Biochemist: The target is a DUF4926 domain-containing protein from Deinococcus.

Target sequence: MTEWTSYAAGMELLDTVRLNQDLPNKGLRAGAVGVIVEVYTSPDYAYEVEFVNDDGSTNVMLPLRQEQLDPM

Starting nanobody, numbered sequentially along the chain: QVQLQESGGGLVQAGGSLRLSCAASGRTDGILLMGWFRQAPGKEREFVATVLASSGRLVYADFVKGRFTLSRDNAKNMVYLQMNSLKPEDTAVYYCGAPVIEPGPDERYATYYWGQGTQVTVSS

Predicted complex (target, then binder):
């Protein structure tokens, strides 16, 4: 885990994260690994996450809420 | 498993330029991004600029404001940070950092690897 200091959530730009739920309409399963590429603060906090396949290639990118993500 | 080596730091006058280089070696196929972070004395390490390995997306910290440009050479596993219009507040140790997906049969995880750092000092 990175040594970057963050707020209580422990998530910030460029952190690696794991999806904690299935998103079948997006072709994603719990455990999918991604990188936070943008943080939105309005109207609420949201994280643009670039998800990667097992080989590191890009799968999909989409905005998610903190509760959908676990820090890695 | 992954080694990162920075170079290009030094002493420069305010308004000057430096070019930093980072070379990755070892098992580089799992690198998710490569980029630059910095730490000034008494401060926490902060993000500067990075490129995502697969998409090629460039991400810059707000304070960069177009003064720094990140580029990469995929064939050499190199990233470069061109730093222009340097200010005394840019004085810091600059680290190359990369999160790498670790091999494993079960749960996927990533480890951040760091270089030793290169000192950038900007005099007024």
């Amino acid at each position: 885990m990175t040594e970057w200091t963050s707020y209580a959530a422990g998530m910030e730009l460029l952190d690696t994260v794991r999806l904690n739920q299935d998103l079948p309409n997006k072709g994603l399963r719990a455990g999918a690994v991604g990188v936070i590429v943008e943080v939105y603060t309005s109207p609420d906090y949201a994280y643009e996450v670039e998800f990667v396949n097992d080989d590191g290639s890009t799968n999909v990118m989409l905005p998610l809420r903190q509760e959908q993500l676990d820090p890695m | 498993q992954v080694q990162l080596q920075e170079s290009g730091g030094g002493l420069v006058q305010a308004g000057g330029s430096l070019r930093l280089s980072c070379a990755a070696s070892g098992r580089t196929d799992g690198i998710l991004l490569m980029g630059w972070f910095r730490q000034a004395p008494g401060k926490e390490r902060e993000f500067v600029a990075t490129v995502l390995a697969s998409s090629g997306r460039l991400v810059y910290a707000d304070f960069v404001k177009g003064r720094f440009t990140l580029s990469r050479d995929n064939a050499k596993n190199m990233v470069y940070l061109q730093m222009n219009s340097l200010k005394p507040e840019d004085t810091a140790v600059y680290y190359c950092g990369a999160p790498v997906i670790e091999p494993g049969p079960d749960e996927r995880y990533a480890t951040y690897y760091w270089g030793q750092g290169t000192q950038v000092t900007v005099s007024s």

Structural biologist: All structures here are computed, and each change's effect is inferred from a model's score for the interface rather than measured.

Biochemist: The first design makes L52R and R57Y in the binder's CDR2. L52 lies against target V35, V37 and E50, and R57 against V37. What happens?

Structural biologist: It is predicted to bind far worse, with no reliable placement on the target. Burying a charge beside two valines may be costly, but either change could be responsible.

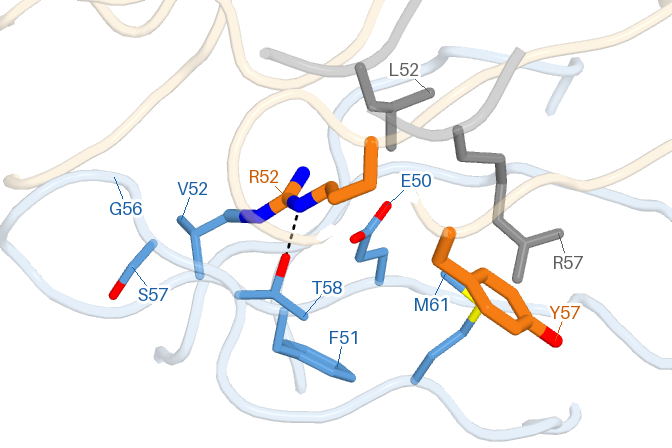
L52R and R57Y near target E50, V52 and M61, with old side chains gray, new ones orange and target residues blue. Dashes in these pictures mark polar contacts in a single prediction; the text follows the consensus of the predictions, so the two can differ.

Biochemist: What about L32I with S55M? L32, in CDR1, touches target V35 and V52, while S55, in CDR2, hydrogen-bonds to target E50.

Structural biologist: The score is about level, so the starting design stays. I32 keeps both valines, and M55 finds no lasting partner. Other contacts rearrange, and a new backbone hydrogen bond between binder S54 and target E50 may compensate.

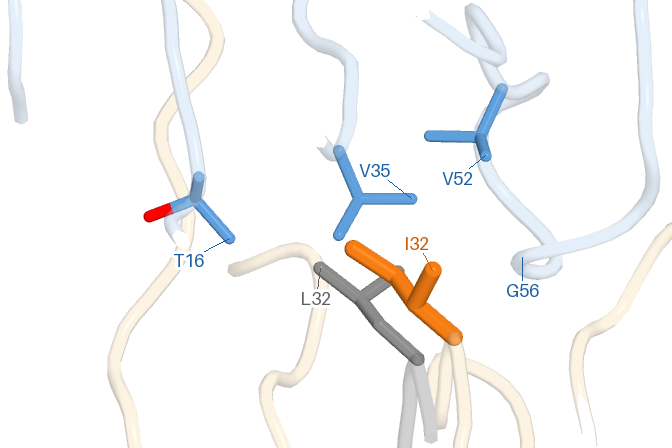
L32I beside target T16, V35 and V52.

Biochemist: And T50W with S54T, both in CDR2? T50 rests on target L14. S54 touches target S57 and T58, hydrogen-bonding to the latter.

Structural biologist: That pair is predicted to destabilize the complex greatly, and no dependable pose emerges. Tryptophan may be too large for the space over L14, though the branched threonine could also interfere.

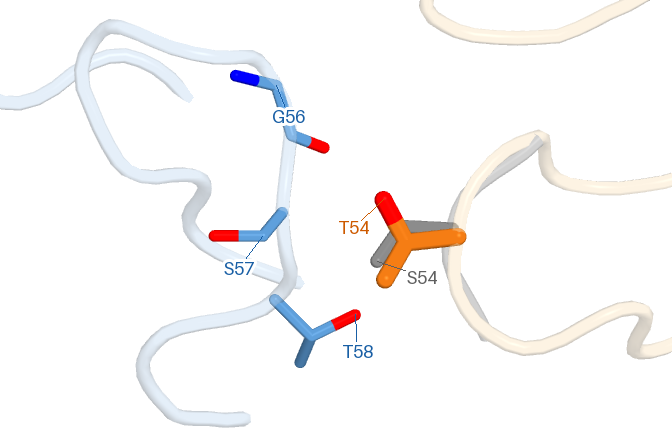
S54T laid onto the earlier pose, beside target G56, S57 and T58.

Biochemist: L33, in CDR1, also leans on target L14. How does L33Y fare?

Structural biologist: It is predicted to bind better and becomes the running best. Y33 still touches L14, reaches target V35 and hydrogen-bonds to the L14 backbone. A ring that covers hydrophobic surface while anchoring its hydroxyl probably outweighs the few contacts lost elsewhere.

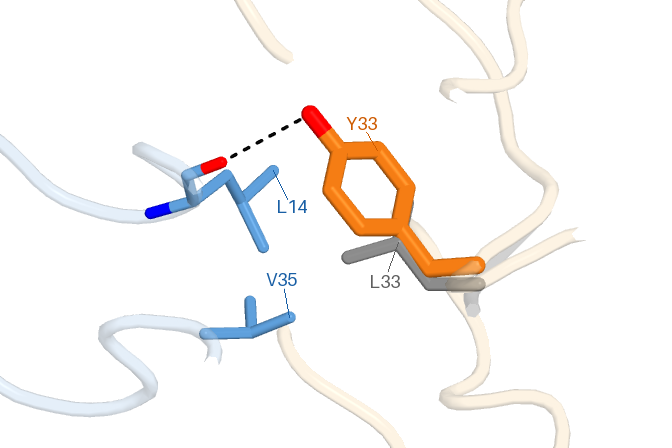
L33Y with target L14 and V35.

Biochemist: On that background, take I101L and R108L in CDR3. I101 touches target V33 and M72. R108 also touches V33, forms a salt bridge with target D54 and hydrogen-bonds through its backbone to target R18.

Structural biologist: This design is inferior by the score. L108 keeps only the backbone bond, and L101 merely grazes its partners. Losing the charge pair is a plausible cause, as is the looser packing.

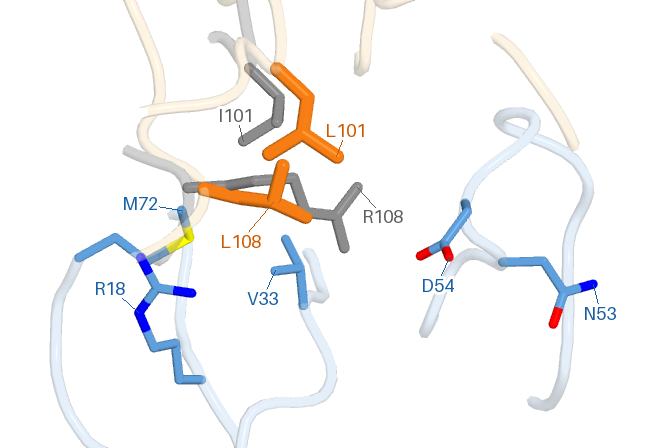
R108L and I101L near target R18, V33, D54 and M72.

Biochemist: Suppose we make Y33F and S54P. Y33 has its bond to target L14, and S54 now hydrogen-bonds to target G56 and T58.

Structural biologist: Predicted binding is worse. F33 still covers target L14 and V35, and P54 sits against target V52, S57 and T58, but both positions lose their hydrogen bonds. That fits a useful tyrosine hydroxyl, without separating it from the proline's effect.

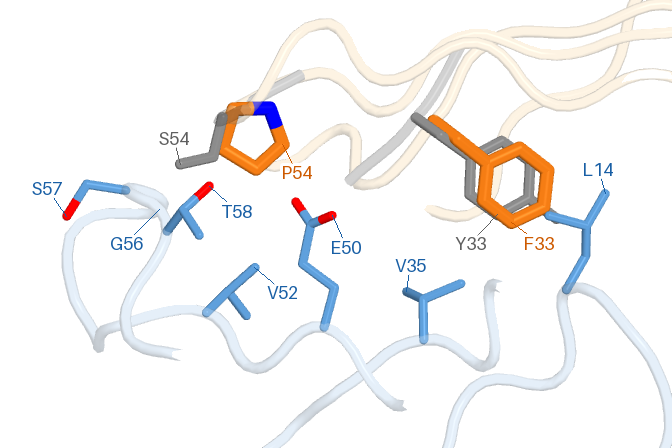
S54P and Y33F with target L14, V35, V52, S57 and T58.

Biochemist: How about S54A with Y112D? S54 bonds to that same target loop, and Y112, in CDR3, hydrogen-bonds to target T16.

Structural biologist: Together they are predicted to destabilize the complex. A54 stays against target S57 and T58 without hydrogen bonds, while D112 has no consistent contact, perhaps because it is too short. Either loss could matter.

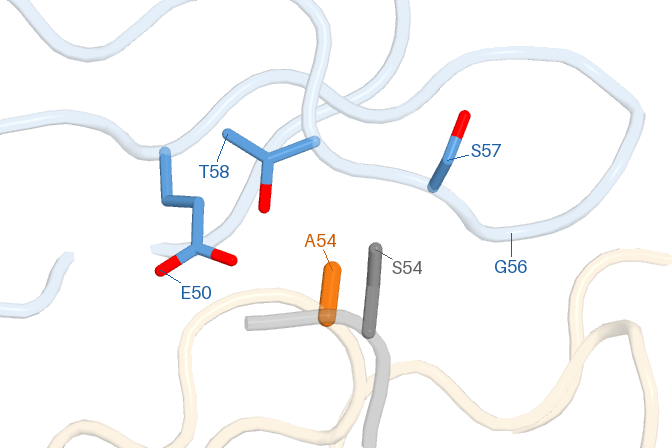
S54A near target G56, S57 and T58.

Biochemist: Now pair S54A with E107T. Besides the serine's loop contacts, this involves CDR3's E107, which lies against target R18 in a salt bridge.

Structural biologist: Predicted binding is essentially unchanged, and the L33Y design remains the running best. A54 again touches the loop, while T107 only brushes R18. Neither the serine's bonds nor this salt bridge seems essential, which casts suspicion on Y112D in the previous design.

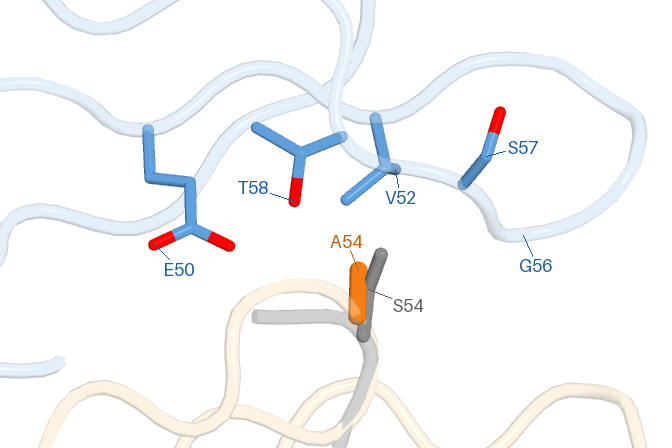
S54A beside target E50, S57 and T58.

Biochemist: S55 hydrogen-bonds to target E50 and, through its backbone, to target T58. What does S55R do alone?

Structural biologist: It is far inferior by the score, and the model cannot place the binder confidently. Arginine might have paired with E50, but perhaps its charged head doesn't fit here. Methionine was tolerated alongside L32I, so length alone is an unlikely explanation.

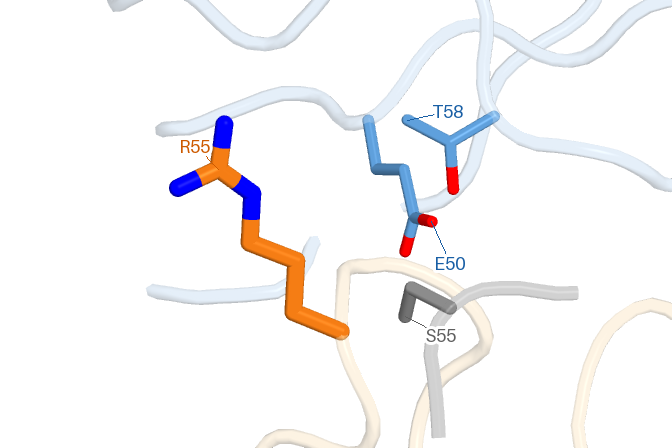
S55R near target E50 and T58.

Biochemist: Then T50Q and S54D? T50 sits on target L14, and S54 bonds to target G56 and T58.

Structural biologist: The prediction is much worse binding, with no trustworthy pose. Aspartate could be repelled by nearby target E50, or glutamine could crowd L14. The two effects can't be separated.

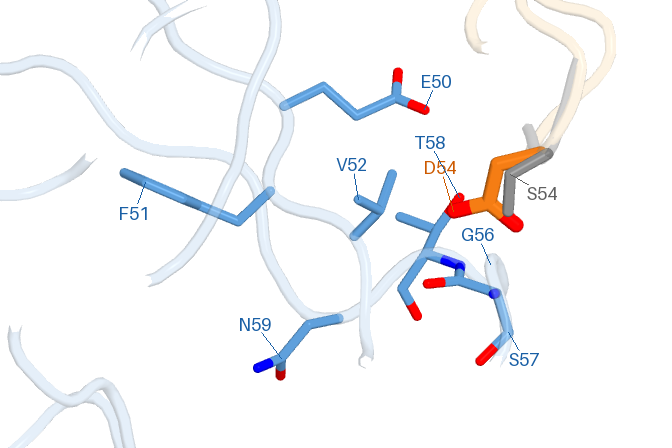
S54D laid onto the earlier pose, near target E50, G56, S57 and T58.

Biochemist: What of L52Q by itself, where leucine contacts target V35, V37 and E50?

Structural biologist: It leaves the predicted stability about where it was and isn't kept. Q52 touches the same residues. Its methylenes can presumably cover the valines while its neutral amide tolerates the glutamate.

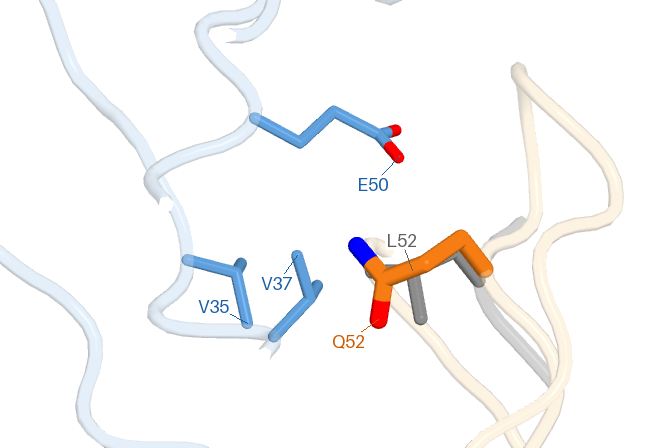
L52Q against target V35, V37 and E50.

Biochemist: Consider L32V with Y109E. L32 now contacts target T16, V35 and V52, while Y109, in CDR3, just skims target R18 and M72.

Structural biologist: The complex is predicted to be less stable. V32 hardly reaches T16 and V35, and E109 remains marginal. The binder shifts, and its R57 loses a salt bridge with target E38. Valine may be too short for this patch, although the added charge could contribute.

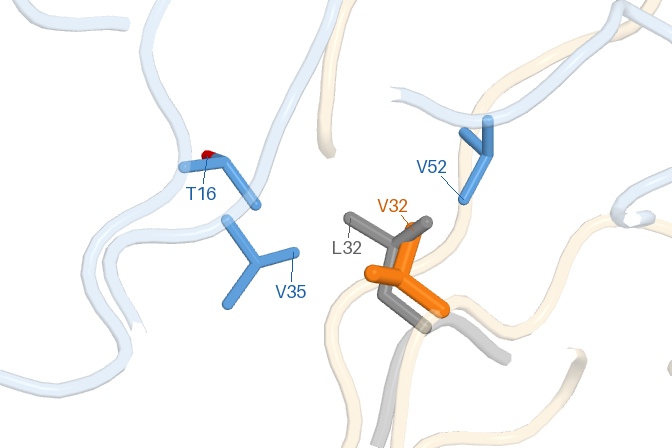
L32V near target T16, V35 and V52.

Biochemist: What if L52Q and S54A are combined? L52 covers target V35, V37 and E50, and S54 bonds to target G56 and T58.

Structural biologist: The combination is superior by the score and becomes the running best. Q52 keeps the leucine's partners, and A54 touches target S57 and T58 without hydrogen bonds. The contacts don't explain the gain. Since L52Q alone made little difference, alanine or the pairing may be responsible.

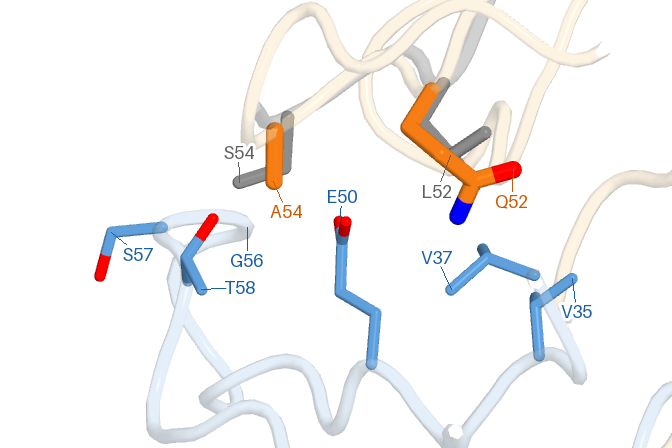
S54A and L52Q with target V35, V37, E50, S57 and T58.

Biochemist: From there, take M34I and R108L. M34, in CDR1, has no regular target contact, while R108 holds target R18 and D54.

Structural biologist: This is predicted to bind far worse and yields no convincing pose. Both designs carrying R108L lose ground, suggesting that the bridge to D54 matters. Each has a second change, however, and M34I could disturb the nanobody's core.

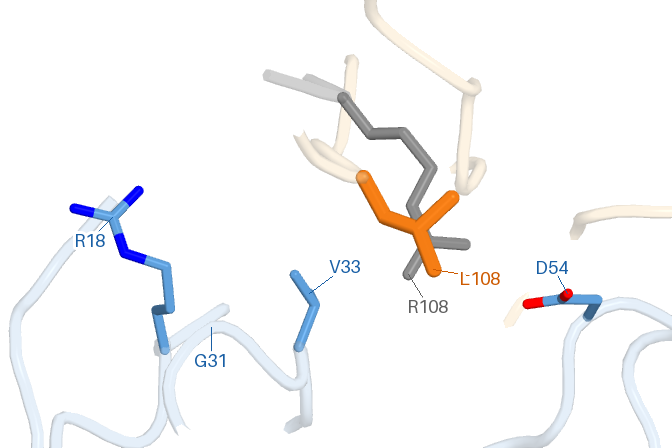
R108L near target R18, V33 and D54.

Biochemist: And R57Y with G104N? R57 lies along target V37 and M61 and pairs with target E38. G104, in CDR3, makes no steady contact.

Structural biologist: A large destabilization is predicted, and the placement becomes uncertain. Tyrosine cannot replace the salt bridge, which could explain both R57Y results, but losing glycine might also strain CDR3.

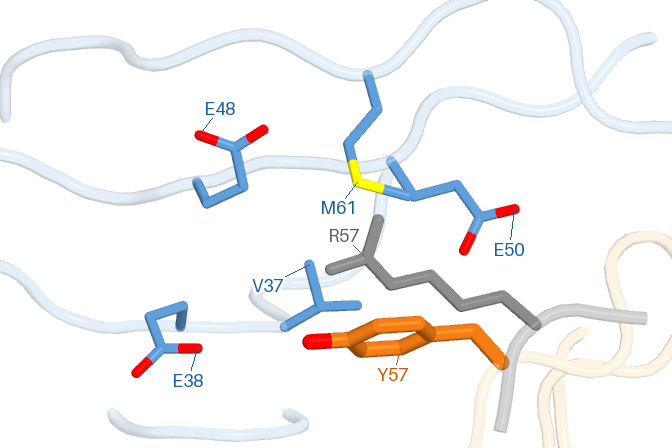
R57Y near target V37, E38 and M61.

Biochemist: How do P99N and E107T fare in CDR3? P99 scarcely meets target T16, and E107 has its salt bridge with target R18.

Structural biologist: They are predicted to stabilize the complex, giving a new running best. N99 hydrogen-bonds to T16, T107 hydrogen-bonds to R18, and binder A110 settles against T16. Short polar side chains seem to suit this area. E107T brought no gain in its earlier pairing, so asparagine may matter more, but it is never tested alone.

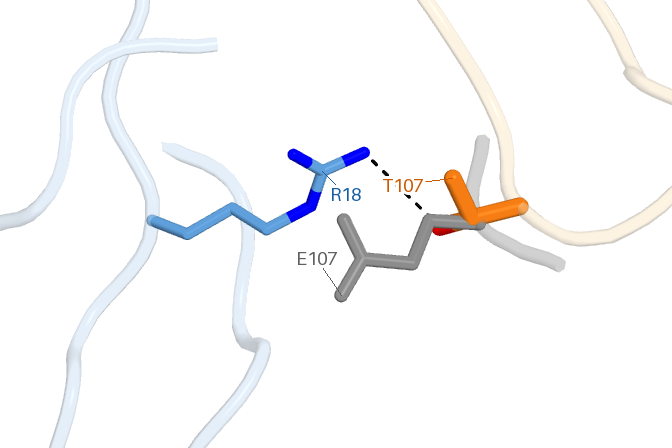
E107T beside target R18.

Biochemist: What about Q52R and A54P? Q52 touches target V35, V37 and E50, and A54 touches target S57 and T58.

Structural biologist: By the score it is greatly inferior, with no credible pose. Arginine at 52 accompanies this result twice, whereas an earlier design with P54 kept a pose. I suspect the bulky charge beside the valines, though proline may add strain.

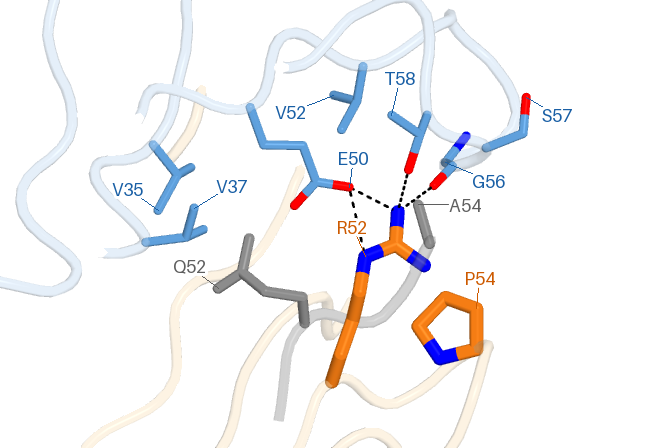
Q52R and A54P near target V35, V37, E50, S57 and T58.

Biochemist: Which design is best overall?

Structural biologist: The one carrying L33Y, L52Q, S54A, P99N and E107T. It is predicted to bind far better than the start, with moderate confidence in the modelled interface.

Final sequence: QVQLQESGGGLVQAGGSLRLSCAASGRTDGILYMGWFRQAPGKEREFVATVQAASGRLVYADFVKGRFTLSRDNAKNMVYLQMNSLKPEDTAVYYCGANVIEPGPDTRYATYYWGQGTQVTVSS

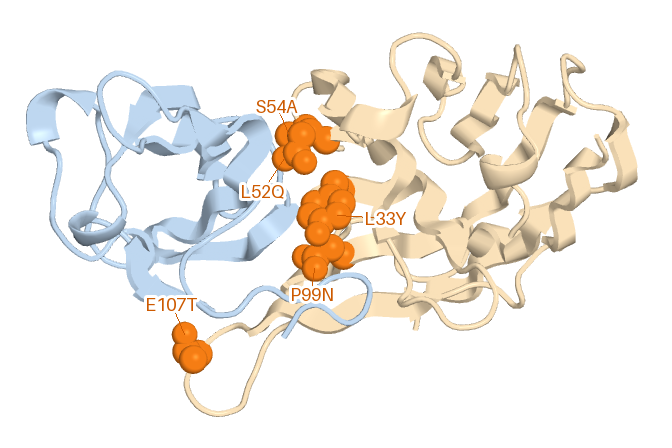
The final complex, with the target pale blue, the binder pale orange and the changed side chains as orange spheres.

Biochemist: So what does this target want from a binder?

Structural biologist: The predictions favor covering its hydrophobic L13, L14, V35, V37 and V52, with polar anchors around them. On the binder, that means leucine or isoleucine at 32, F47, T50 and V59 as retained packing partners, and tyrosine at 33, the one gain traced to a single change. CDR2 does best with neutral Q52, small A54 and S55. Short polar N99 and T107 suit target T16 and R18, while arginines at 57 and 108 pair with target E38 and D54.

The predictions disfavor arginine at 55 most directly. On evidence from paired changes, they also argue against arginine at 52, larger residues at 50, proline or aspartate at 54, valine at 32, aspartate at 112, and replacing either salt-bridging arginine.